# Designing a minibinder for an EthD domain-containing protein

The target is an EthD domain-containing protein from a Gammaproteobacteria bacterium.

Target sequence: MAKYLFLAFTNPRSAAQEDEFNQWYTQNHVVDVLNVPGFVSARRFRLAPAQFPLADQAHTLRYLALYEMETDDPAATLREVVARVGTADMQYINAFDMDTLQASLFEEIMPLVQAREVQRPPRT

Starting binder: EKYKAKTYDMTLGFFVLQLFKLNEDGSSEMVVFIRQPLETEEEKENAELMLELVKKLGKEISEEGLQKIIDVAKEKGMDVNDFNKDKR

All structures and binding effects described here are computed, not measured.

## Leu12Ile + Glu29Asn

The binder's loop residue Leu12 rests against the target's helical Ala75, Leu78 and Arg79, while strand residue Glu29 grazes target Arg13 and Asn94. What do isoleucine and asparagine do here?

Prediction: The candidate ranks far higher and becomes the best design so far. Ile12 keeps leucine's contacts, including a backbone hydrogen bond to Arg79, and Asn29 packs and hydrogen-bonds with Arg13. That bond may help, but neither substitution is tested alone.

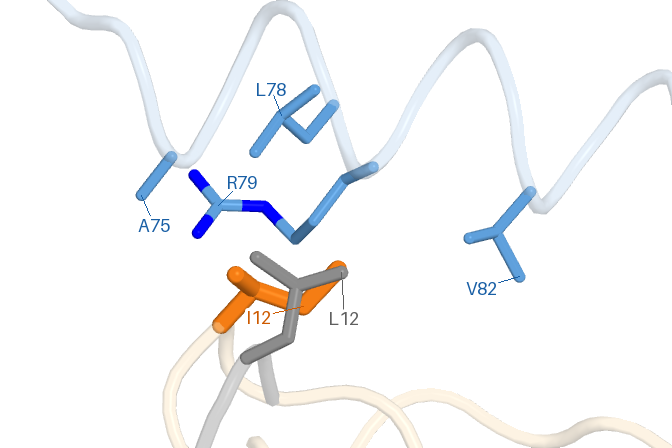
Leu12Ile beside target Ala75, Leu78 and Arg79, with the old side chain gray, the new one orange and target residues blue. These views use one predicted model apiece and draw its polar contacts as dashes; some don't hold up in repeat predictions, and the text doesn't count them.

## Arg35Pro

From a binder strand, Arg35 hydrogen-bonds to the target backbone at Val82, Ala83 and Val85. Can proline stand in?

Prediction: The effect is negative. Pro35 only brushes Val82. Binder Asn81 gains a bond to Val85's backbone, but this apparently cannot replace arginine's hydrogen bonds.

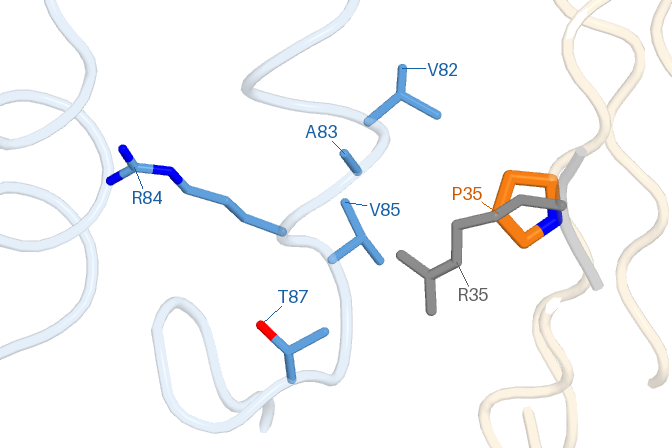
Arg35Pro near target Val82, Ala83 and Val85.

## Phe20Ser + Arg35Glu

On another binder strand, Phe20 lies against target Met98 and Asp99. What happens when it shrinks to serine and the backbone-binding Arg35 reverses its charge?

Prediction: This candidate ranks far lower, with no reliable binding arrangement. Serine offers little packing surface and glutamate cannot donate hydrogen bonds to backbone carbonyls, so either could be responsible.

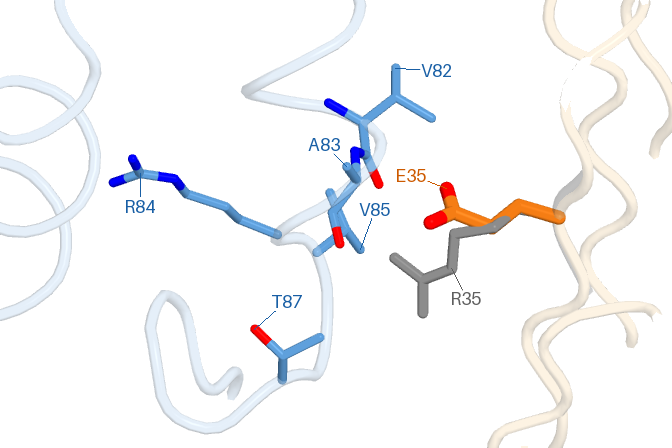
Arg35Glu near target Val82, Ala83 and Val85, overlaid on the earlier design's pose.

## Phe33Ala

The binder's strand residue Phe33 covers target Val82 and Val85. Is a methyl group enough?

Prediction: The effect is strongly negative, and the binder cannot be placed with confidence. Alanine is probably too small to cover this hydrophobic patch.

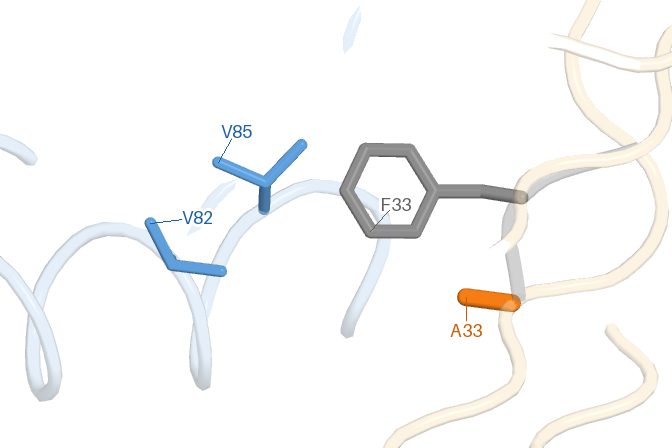
Phe33Ala beside target Val82 and Val85.

## Phe14Met

Binder Phe14, on a strand, meets the target helix at Arg79, Val82 and Ala83. How does a flexible chain compare with the ring?

Prediction: Methionine ranks higher and is carried forward. It touches Arg79 and Val82 but no longer Ala83. It may fit the helix more comfortably, though the contacts alone do not explain the gain.

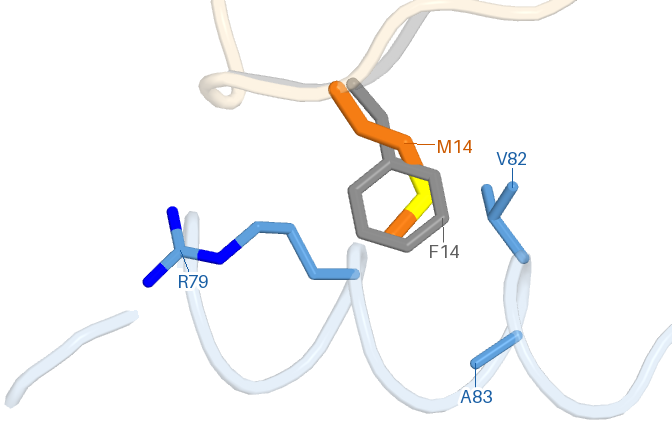
Phe14Met beside target Arg79, Val82 and Ala83.

## Ser28Lys + Phe33Trp

The binder's strand residue Ser28 hydrogen-bonds to target Asp99 and, through the backbone, to Arg13. Phe33 sits on the target valines. Is there room for larger residues?

Prediction: The pair ranks much lower. Lys28 forms a salt bridge with Asp99, but binder Lys6 loses its own, and the Arg13 bond disappears. Trp33 retains Val85, while both it and binder Met14 lose Val82. Added bulk at either site may displace neighbors.

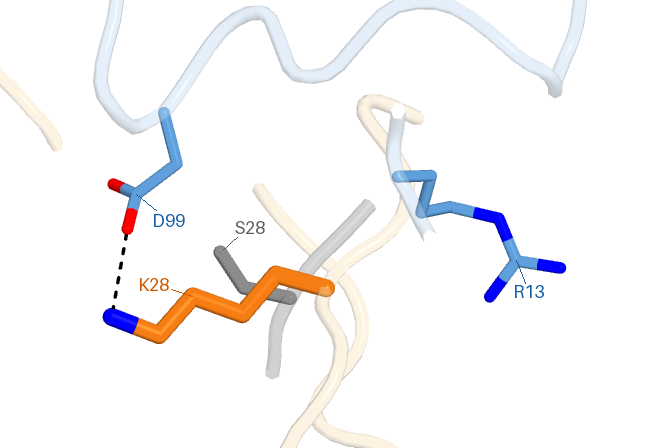
Ser28Lys beside target Arg13 and Asp99.

## Lys4Asn

Lys4, on the binder's first strand, forms a salt bridge with target Asp99. Will a neutral amide serve?

Prediction: The effect is negative. Asn4 makes no lasting contact with the target, suggesting that lysine's charge and reach matter.

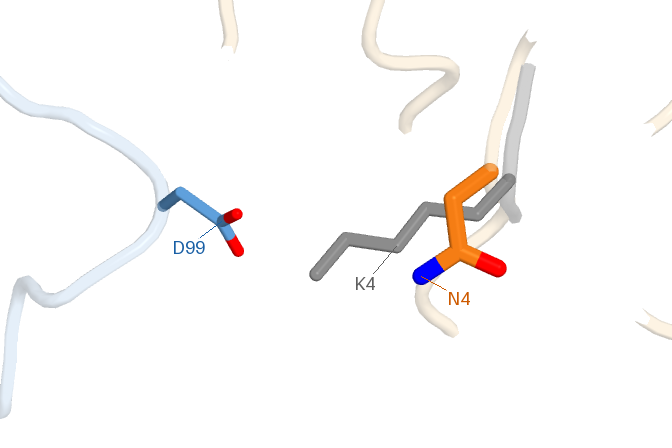
Lys4Asn near target Asp99.

## Ile12Thr + Gln18Asn

Binder Ile12 nestles against target Ala75, Leu78 and Arg79, and strand residue Gln18 skims target Met98. How do smaller polar residues fare?

Prediction: They rank lower. Thr12 keeps Leu78 and the backbone bond but stops packing against Ala75 and Arg79, while Asn18 remains peripheral. Lost hydrophobic contact at position 12 is the likelier cause, though it is not isolated.

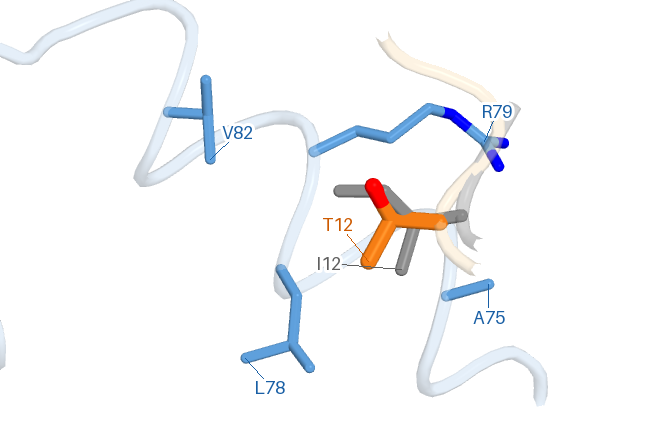
Ile12Thr beside target Ala75, Leu78 and Arg79.

## Phe33Leu

Does binder Phe33 need an aromatic ring to cover target Val82 and Val85, or will leucine do?

Prediction: The ranking is about the same, and Phe33 stays. Leu33 holds Val85 while binder Arg35 picks up packing against Val82, and binder Asn29 loses its bond to target Arg13. Sufficient hydrophobic bulk seems to matter more than aromaticity.

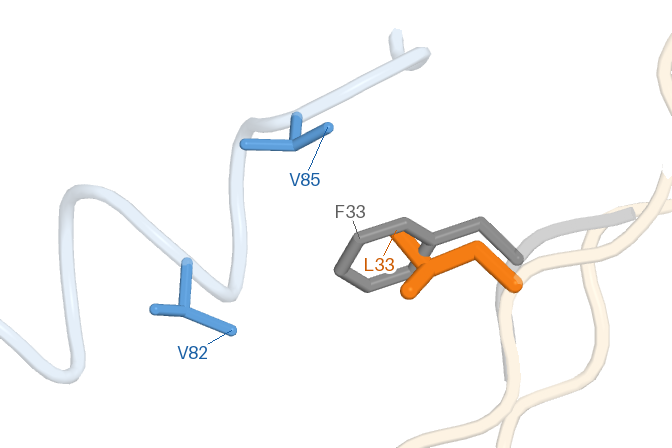
Phe33Leu beside target Val82 and Val85.

## Phe20Arg + Arg35Ile

Binder Phe20 contacts target Met98 and Asp99, and Arg35 bonds to the target backbone. What if the first becomes charged and the second hydrophobic?

Prediction: The effect is large and negative. Arg20 gains a salt bridge with Asp99 but gives up Met98. Ile35 touches Ala83 without any hydrogen bonds. Both losses plausibly outweigh the new charge pair.

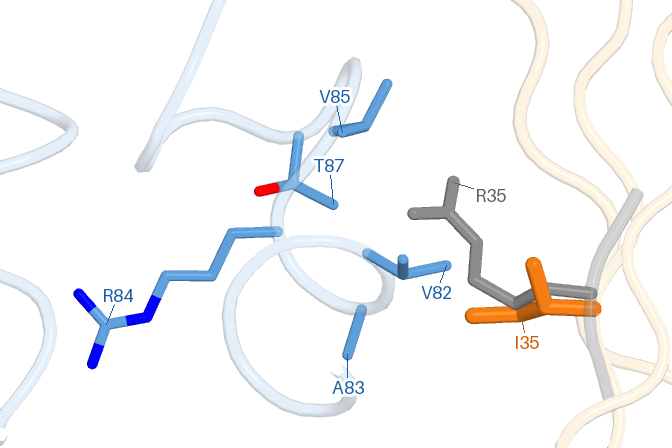
Arg35Ile near target Val82, Ala83 and Val85.

## Lys6Met + Val16Lys

The binder's strand residue Lys6 holds target Asp99 through a salt bridge and a hydrogen bond to its backbone. Val16, on the next strand, hardly reaches target Val82. Can the lysine be relocated?

Prediction: The candidate ranks far lower and has no dependable docked structure. Methionine cannot pair with Asp99's charge, and Lys16 may bring a charge near hydrophobic surface. Their effects cannot be separated.

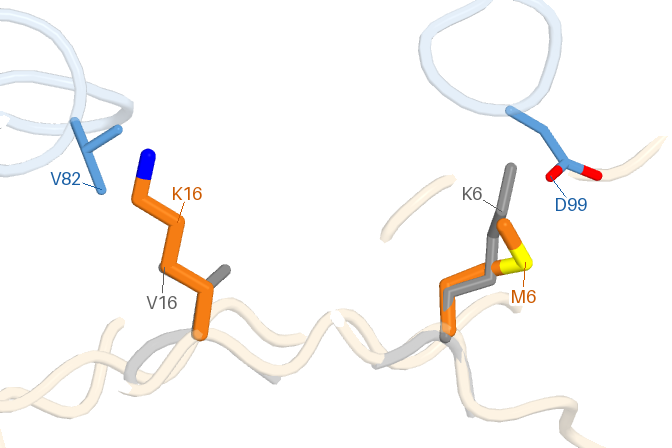
Lys6Met + Val16Lys near target Asp99 and Val82, overlaid on the earlier design's pose.

## Arg35Lys + Asn81Tyr

Binder Arg35 bonds to the backbone of target Val82, Ala83 and Val85, while strand residue Asn81 grazes the target loop at Val85 and Gly86. What do lysine and tyrosine offer?

Prediction: Together they rank lower. Lys35 preserves the hydrogen bonds and packs against Val82 and Ala83, and Tyr81 reaches target Thr87. These contacts do not account for the decline.

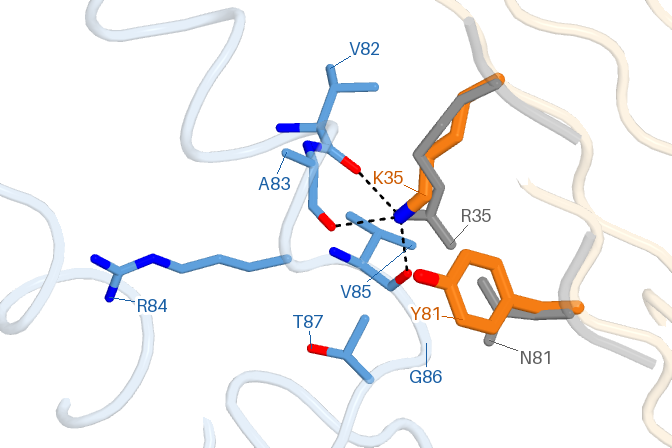
Arg35Lys + Asn81Tyr along the target from Val82 to Thr87.

## Gly13Ala

In the binder loop, Gly13 makes only glancing contact with target Arg79. Does adding a methyl group matter?

Prediction: The effect is essentially neutral, and glycine stays. Ala13 is just as marginal to the interface.

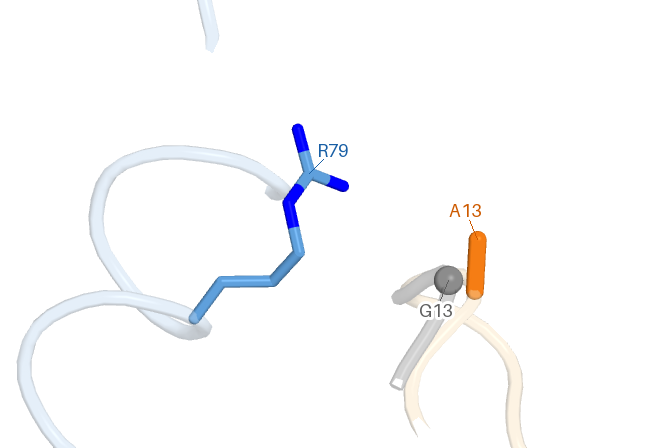
Gly13Ala near target Arg79.

## Asn81Ile + Asn84Tyr

Binder Asn81 lightly touches target Val85 and Gly86, and the binder's loop residue Asn84 has no stable target contact. What comes of making both more hydrophobic?

Prediction: The effect is positive, making this the best design so far. Ile81 packs against Gly86, whose lack of a side chain allows close approach, while Tyr84 still makes no consistent contact. The new packing may help, but an indirect contribution from Tyr84 remains possible.

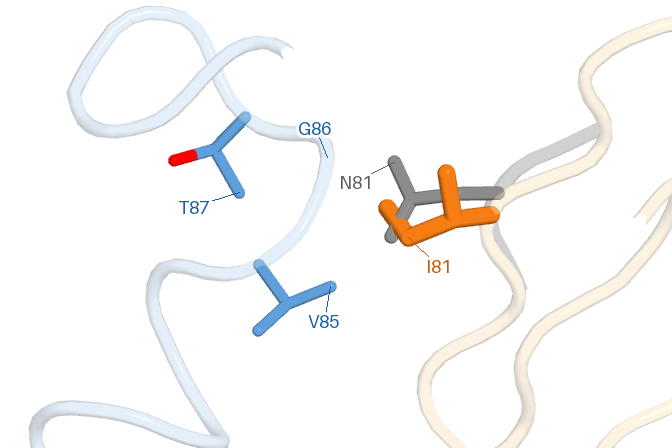
Asn81Ile beside target Val85, Gly86 and Thr87.

## Ile12Asn

Binder Ile12 lies against target Ala75, Leu78 and Arg79. Can similarly sized asparagine take its place?

Prediction: It ranks far lower. The backbone bond to Arg79 survives but the packing vanishes. As the threonine candidate suggested, this site appears to need a nonpolar side chain.

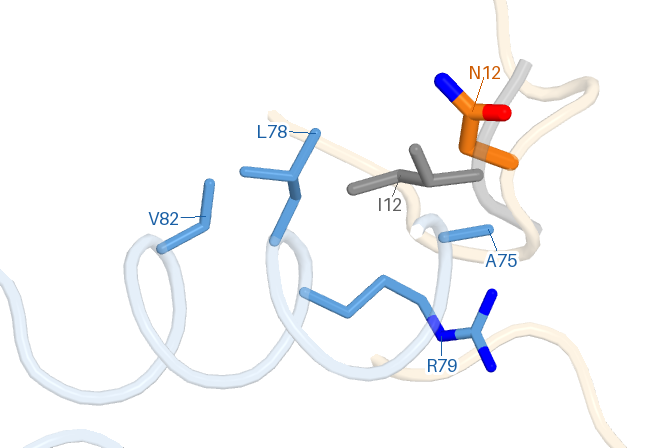
Ile12Asn beside target Ala75, Leu78 and Arg79.

## Phe20Arg + Phe83Tyr

Binder Phe20 rests on target Met98 and Asp99, and the binder's loop residue Phe83 on target Gly86. How does arginine fare alongside an added hydroxyl?

Prediction: The effect is strongly negative, and no trustworthy complex emerges. Every candidate lacking Phe20 ranks far lower, which points to its packing, but each also carries another substitution.

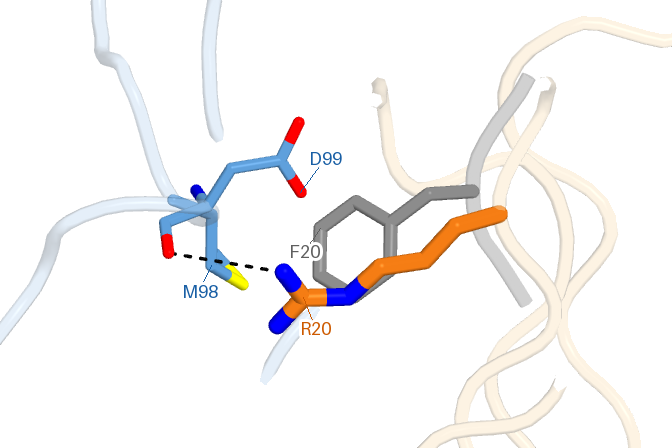
Phe20Arg near target Met98 and Asp99.

## The best design and what the target favors

The best design overall carries Leu12Ile + Phe14Met + Glu29Asn + Asn81Ile + Asn84Tyr. It ranks far higher than the starting binder, and its interface is predicted with confidence.

Final binder: EKYKAKTYDMTIGMFVLQLFKLNEDGSSNMVVFIRQPLETEEEKENAELMLELVKKLGKEISEEGLQKIIDVAKEKGMDVIDFYKDKR

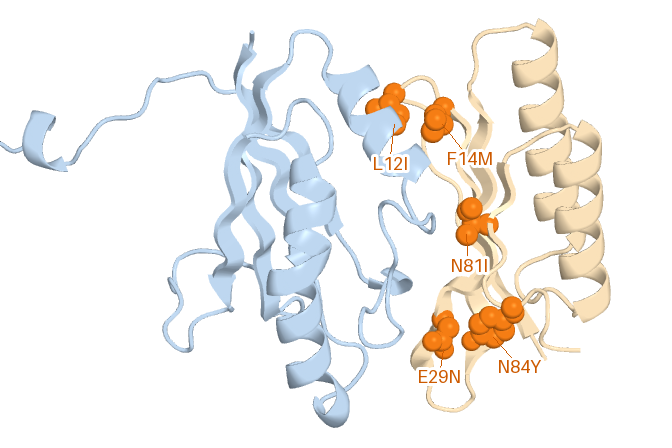
The whole final complex, with the target pale blue, the binder pale orange and side chains that differ from the start as orange spheres.

Along the target surface from Ala75 to Gly86, the predictions favor hydrophobic binder residues: isoleucine at 12, methionine at 14, and phenylalanine or leucine at 33. Binder Ile81 and Phe83 extend this packing to Gly86. Binder position 35 appears to need a long hydrogen-bond donor for the target backbone, and arginine is the best-supported choice.

Around target Met98 and Asp99, the predictions favor keeping binder Lys4 and Lys6 for salt bridges, Ser28 for hydrogen bonding, and Phe20 and the untested Met30 for packing. Binder Asn29 adds a polar contact, with target Asn94 in the final model.

The predictions disfavor polar residues at binder position 12, alanine at 33, proline at 35 and loss of Lys4's charge. They also caution against trading established contacts for a new salt bridge to target Asp99, since the candidates that do so rank far lower.